# Minibinder variants against a DUF86 domain-containing protein

The target was a DUF86 domain-containing protein from Campylobacterales.

Target sequence: MEILPKLKQLEENIKILEELKQEMQAEDIAANKRYEWELRYGFFESIQIMIDVSCKVTNHFNLGKPQNYRECIELLARFKYLNKVNTPRYIAMIGLGNLLIHEYTTIDTKKLYNFLNSINDFKNFISEIRENISE

Starting binder: GITEDDIRRAILQGLDELRVPRANVTEEAVAEVVRVFRSFVDDYGFEPDELARVLLPSPDFRGYFQ

Co-folded model of the target and the binder:
Amino acid sequence: MEILPKLKQLEENIKILEELKQEMQAEDIAANKRYEWELRYGFFESIQIMIDVSCKVTNHFNLGKPQNYRECIELLARFKYLNKVNTPRYIAMIGLGNLLIHEYTTIDTKKLYNFLNSINDFKNFISEIRENISE
Amino acid sequence: GITEDDIRRAILQGLDELRVPRANVTEEAVAEVVRVFRSFVDDYGFEPDELARVLLPSPDFRGYFQ
Repeated sequence: MEILPKLKQLEENIKILEELKQEMQAEDIAANKRYEWELRYGFFESIQIMIDVSCKVTNHFNLGKPQNYRECIELLARFKYLNKVNTPRYIAMIGLGNLLIHEYTTIDTKKLYNFLNSINDFKNFISEIRENISE
Repeated sequence: GITEDDIRRAILQGLDELRVPRANVTEEAVAEVVRVFRSFVDDYGFEPDELARVLLPSPDFRGYFQ
């Protein structure tokens, strides 16, 4: 199971997002398209890693037959690999990934800046997975 | 501010526009989508109607109602 390299990649992405958060304010994103690109791709890649890890862990432990990405998350919560209290936040991040790709015009720079509030959700996801897969 | 009822109404309106059979619209499924939409409203600044229009058609959210 190639989970640990993926978690390390996600951790690296989170550090970059934290650095960007410290470097800029909301108005900087509107004034600098390179910041917008970095945030959009950084969030998108981080969300895709979370999804990949979720479905790989679900498959590795034979937790069920998910029909979509959300069901991967729900199975992990049901079987205690993720904290159920945080599950709505992780599912929201799946929705965010969808918006970043398919409805990108609905995400203005103010909303994009607010996505930095999700950094802790990624950290919680990593911690919960690392703690509960124990390998 | 935006209430849980505001979010619920937006979800129900979006499901109606998608013509989701009423039999598939359970209170439990709606409550779960409300919890997910709460993050978008509180943390990211989305409006409930906006979320319903763009998220409910996606497989991850439509699947709550199938």

All structures and effects on binding described here were computed rather than measured.

## Round 1: V36A

V36, in the binder's second helix, rested against target P88, I91 and A92. Shortening it to alanine was predicted to weaken binding, and the parent sequence stayed unchanged. A36 reached only I91, suggesting that a methyl group was too small for this nonpolar patch.

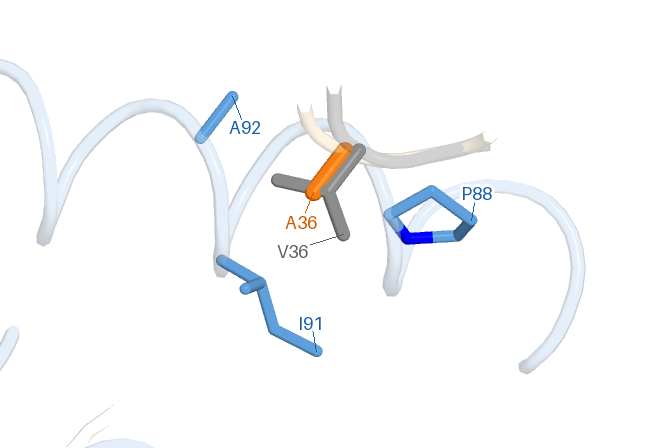
V36A, with the old side chain gray, the new one orange and target P88, I91 and A92 blue. The close-ups each come from a single predicted structure, whose polar contacts are dashed; the text counts only contacts that most of the models share.

## Round 2: E50D+L55I+Y64E

In binder helix 3, E50 grazed target T106 and K111, and L55 covered G95 and L99. Binder Y64, in helix 4, lay against target R70 and hydrogen-bonded to E74. The combination came out far behind in the prediction and was dropped. D50 had no stable contact, I55 lost L99, and E64 formed a salt bridge with R70, which apparently could not offset the lost contacts.

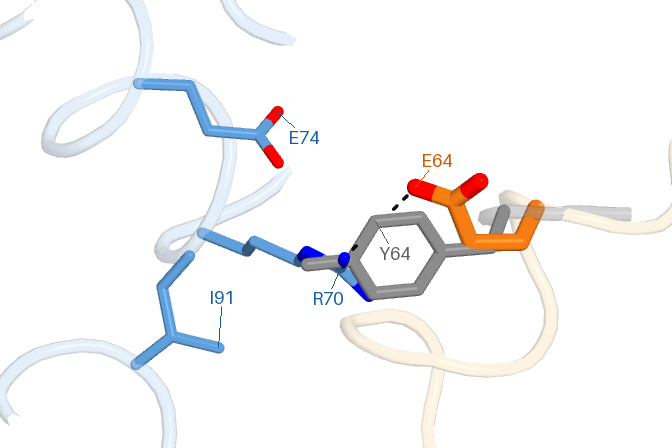
Y64E with target R70, E74 and I91.

## Round 3: S39A+Y64W

Binder S39, in helix 2, brushed target R89 and A92, while Y64 engaged R70 and E74. The calculation favored this pair, and both mutations entered the parent sequence. A39 remained peripheral, whereas W64 gave up the E74 hydrogen bond and packed against R70 and I91. The larger ring may have buried more nonpolar surface, although neither mutation was tested alone.

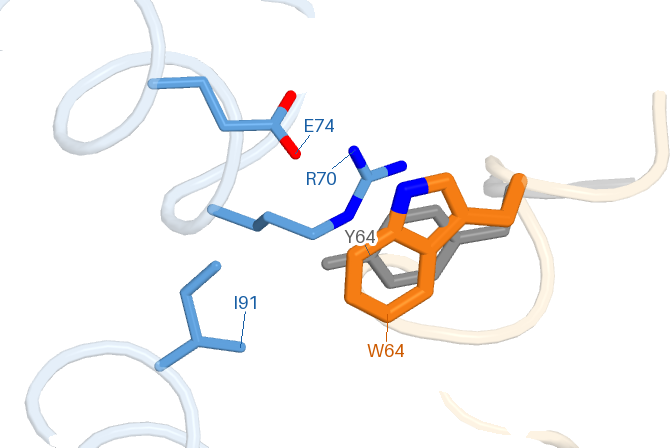
Y64W with target R70, E74 and I91.

## Round 4: V36A+Y44L+F46W

Binder V36 sat on the target's P88 patch, Y44 in helix 2 on F115 and S118, and loop residue F46 on L99, K111 and F115. This variant was expected to be a much weaker binder and was discarded. A36 only skimmed its patch, L44 traded S118 for N114, and W46 traded F115 for I107. V36A probably contributed, given round 1.

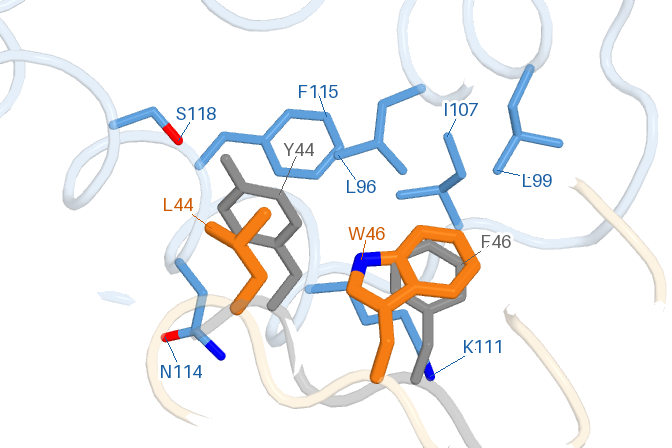
F46W and Y44L with target L99, I107, K111, N114 and F115.

## Round 5: V36Y+A39S+D60V

Binder V36 touched target P88, I91 and A92, and A39 grazed R89 and A92. Binder D60, in helix 4, lay along target N68 to R70, hydrogen-bonding to the Y69 and R70 backbone. The mutations were predicted to impair binding severely and were not kept. Y36 lost A92, S39 stayed marginal, and V60 made none of aspartate's hydrogen bonds, plausibly loosening two sites at once.

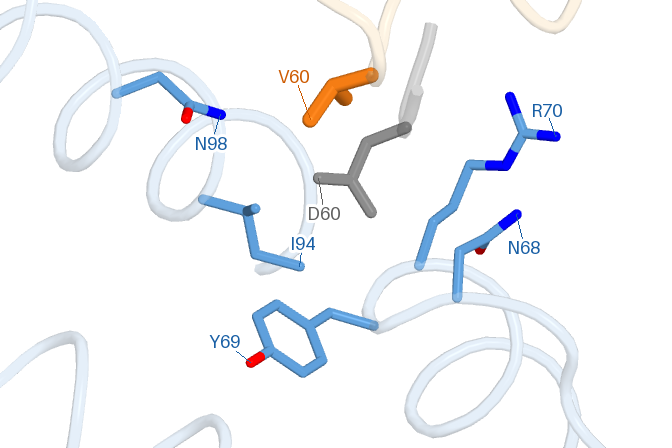
D60V with target N68, Y69, R70, I94 and N98.

## Round 6: L55M+D60L

Binder L55 covered target G95 and L99, and D60 held the Y69 and R70 backbone. The calculation disfavored the pair, so the parent sequence stood. M55 preserved leucine's contacts. L60 met R70 and I94 and kept a main-chain hydrogen bond to R70, but the missing carboxylate bonds were a likely cost.

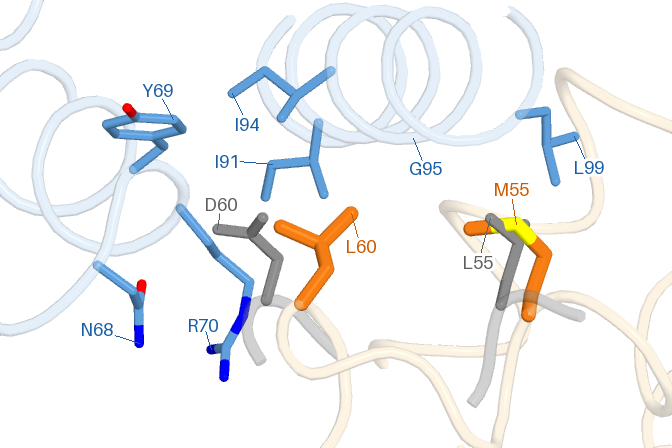
D60L and L55M with target Y69, R70, I94, G95 and L99.

## Round 7: F40G+Y44R+R53M

In binder helix 2, F40 lay over target A92, G95 and L96, and Y44 over F115 and S118. Binder R53, in helix 3, brushed target T106. The variant came out behind in the prediction and was set aside. R44 gained a hydrogen bond to S118 and a salt bridge to D121, while G40 scarcely reached A92 and M53 had no lasting contact. The polar gains seemingly did not replace two aromatic rings.

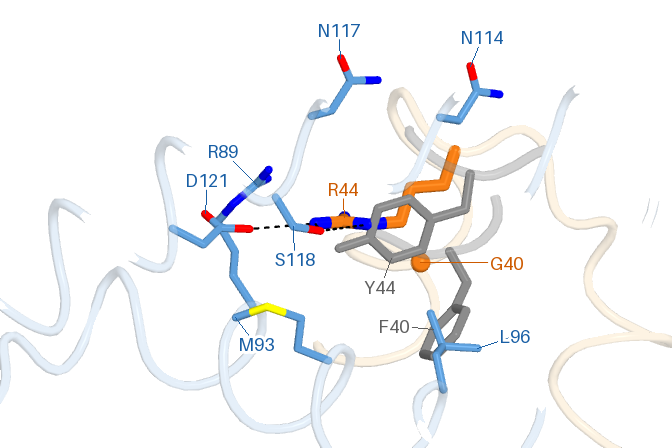
Y44R and F40G with target L96, S118 and D121.

## Round 8: V54P

V54, in binder helix 3, leaned on target L99 and E103. Proline was predicted to strengthen binding and was carried forward. P54 touched the same two residues, and binder Y44 gained a backbone hydrogen bond to target N114. The local contacts did not explain the gain, though proline may have stiffened a suitable backbone shape.

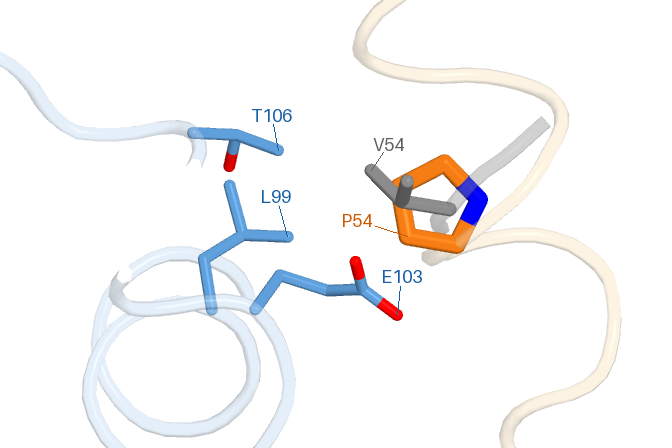
V54P with target L99, E103 and T106.

## Round 9: A39I+F40M+W64Y

Binder A39 hardly reached target R89 and A92, F40 covered A92, G95 and L96, and W64 met R70 and I91. Expected to be a stronger binder, this variant became the parent sequence. I39 packed against P88, R89 and A92, M40 retained A92 and G95, and Y64 recovered the E74 hydrogen bond. Fuller coverage around A92 may have helped, but the three contributions could not be separated.

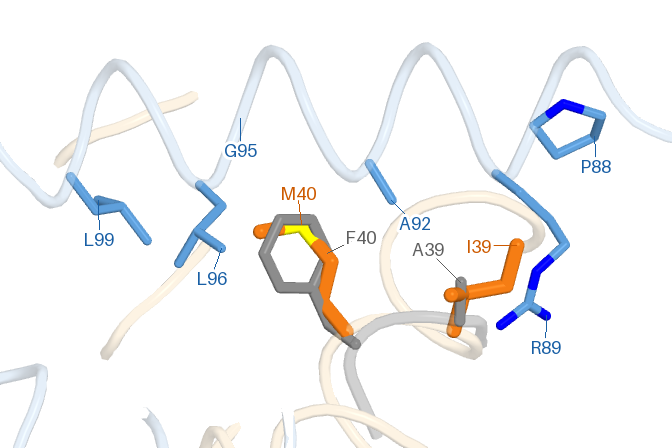
F40M and A39I with target P88, R89, A92, G95 and L96.

## Round 10: L55A+D60E+Y64E

Binder L55 contacted target G95, N98 and L99, D60 bonded to the Y69 and R70 backbone, and Y64 engaged R70 and E74. The calculation strongly disfavored these mutations, and none was retained. The binder shifted, leaving A55 without a steady partner, E60 against Y69 without hydrogen bonds, and E64 grazing Q67 to Y69. Glutamate may have been too long to reproduce aspartate's geometry at position 60.

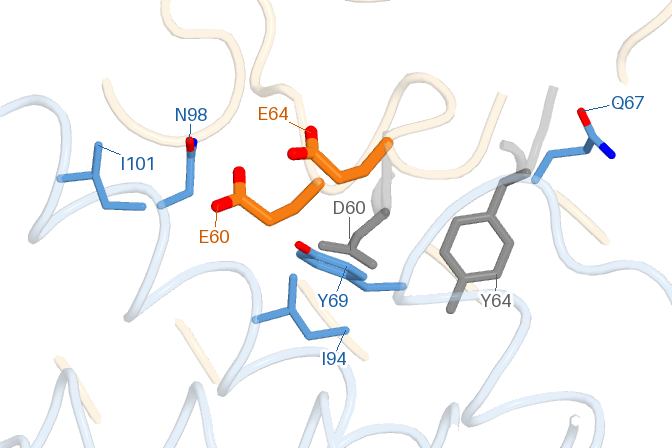
D60E and Y64E with target Q67, Y69 and I94, the old binder overlaid on the new pose.

## Round 11: E50L+D60A

Binder E50 now formed a salt bridge with target K111, while D60 held Y69 and R70. Removing both carboxylates was predicted to weaken binding, so they stayed. L50 made no persistent contact, and A60 kept only I94 packing and its main-chain bond to R70. Either set of lost polar interactions could have accounted for the decline.

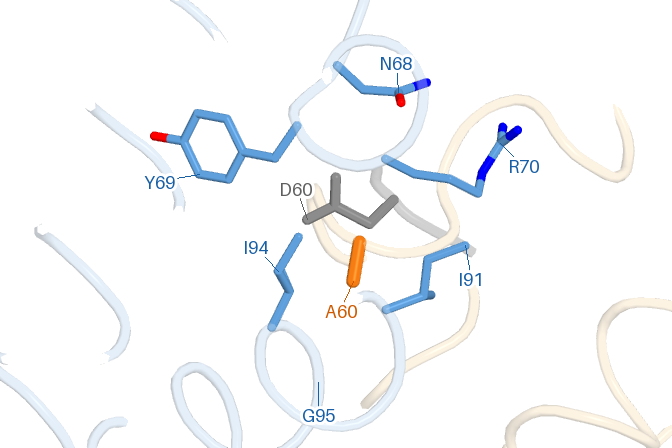
D60A with target N68, Y69, R70 and I94.

## Round 12: V36R

Binder V36 still fitted against target P88, I91 and A92. Arginine came out far behind in the prediction and was not adopted. R36 lost A92, and binder Y64 lost its hydrogen bond to target E74. A long, charged side chain probably suited this compact nonpolar site poorly and disturbed its neighbors.

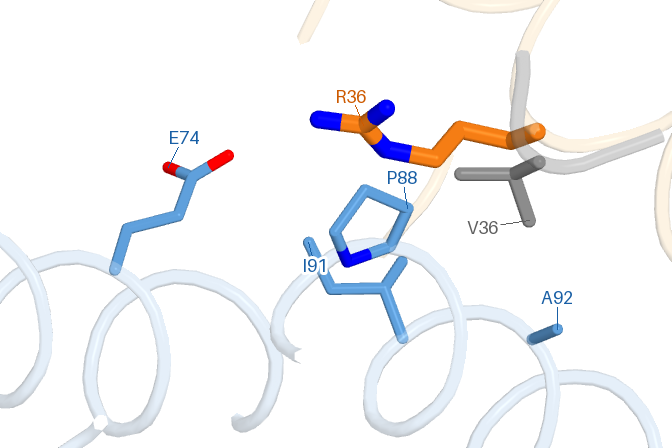
V36R with target E74, P88, I91 and A92.

## Round 13: V36L+M40S+Y44M

Binder V36, M40 and Y44 converged on target A92, with Y44 also covering L96 and F115. The result was expected to be a weaker binder, leaving the parent sequence in place. L36 kept P88 and I91, S40 made only glancing contact, and M44 lay against L96, N114 and F115. None of the three packed firmly on A92, a plausible source of the loss.

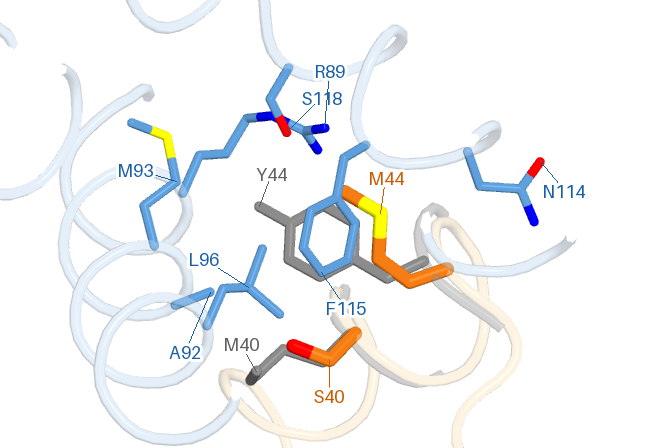
Y44M and M40S with target A92, L96, N114 and F115.

## Round 14: G45I+F61L

Binder loop residue G45 skimmed target K111 and N114, and F61 in helix 4 rested on I91 and G95. The pair was predicted to impair binding and was dropped. I45 gained N114 packing and a backbone hydrogen bond to K111, but L61 had no consistent contact. Losing the ring may have outweighed the loop's gains, or the loop may have needed glycine's flexibility.

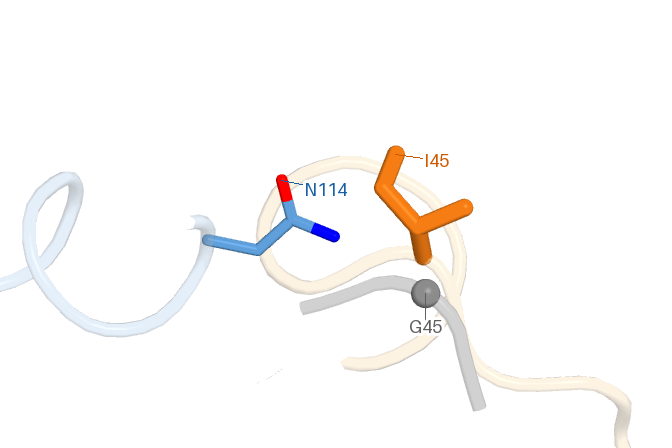
G45I with target N114.

## Round 15: I39L+M40R+F46L

Binder I39 covered target P88, R89 and A92, M40 met A92 and G95, and F46 spanned L96, L99, I107 and K111. The set was heavily disfavored by the calculation and discarded. L39 kept the same partners, R40 hydrogen-bonded to the backbone of I91, A92 and I94, and L46 retained only K111. Burying a charge and thinning the loop's packing were both likely penalties.

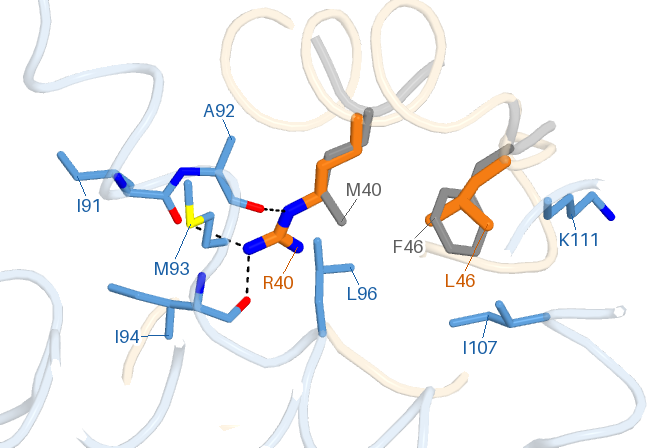
M40R and F46L with target I91, A92, I94, L96, I107 and K111.

## Round 16: V36L+L55F

Binder V36 contacted target P88, I91 and A92, and L55 touched G95, N98 and L99. Enlarging both was predicted to weaken binding greatly, and neither mutation was kept. L36 lost A92 and F55 lost N98, suggesting that extra bulk kept the helices from seating closely.

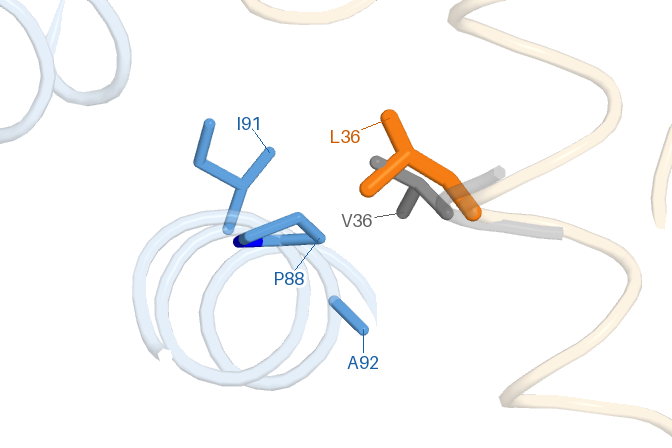
V36L with target P88, I91 and A92.

## What the predictions favor

The best design came from round 9 and carried S39I+F40M+V54P relative to the start. It came out far ahead of the starting binder in the prediction, with a confidently modelled interface.

Best binder: GITEDDIRRAILQGLDELRVPRANVTEEAVAEVVRVFRIMVDDYGFEPDELARPLLPSPDFRGYFQ

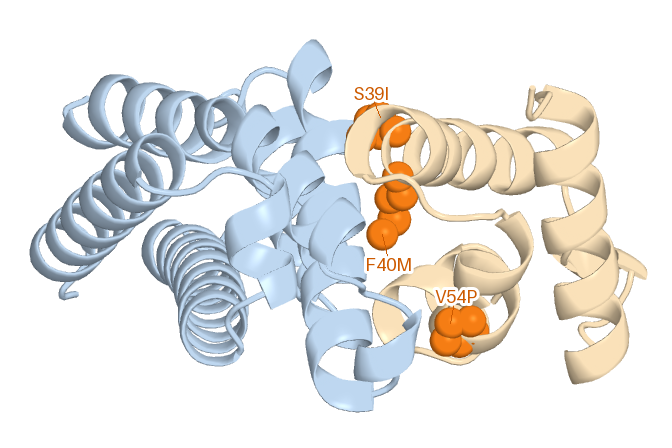
The final complex, with the target pale blue, the binder pale orange and the side chains of S39I+F40M+V54P as orange spheres.

The predictions favored closely fitted nonpolar side chains along the target helix from P88 to L99, supplied by binder V36, I39, M40, P54 and L55 and the rings of Y44, F46 and F61. Around this core, binder D60 hydrogen-bonded to the target's Y69 and R70 backbone, and binder D43, E50 and R53 paired with target R89, K111 and E103, respectively. An aromatic residue at binder position 64 suited target R70, with both tyrosine and tryptophan appearing in favored variants.

The clearest change to avoid was replacing V36, since every substitute, smaller or larger, lost packing on target A92. The calculation also disfavored variants that replaced L55 or D60, put glutamate at 64, put glycine, serine or arginine at 40, or removed the rings at 44, 46 or 61, although those mutations were seen only in combinations.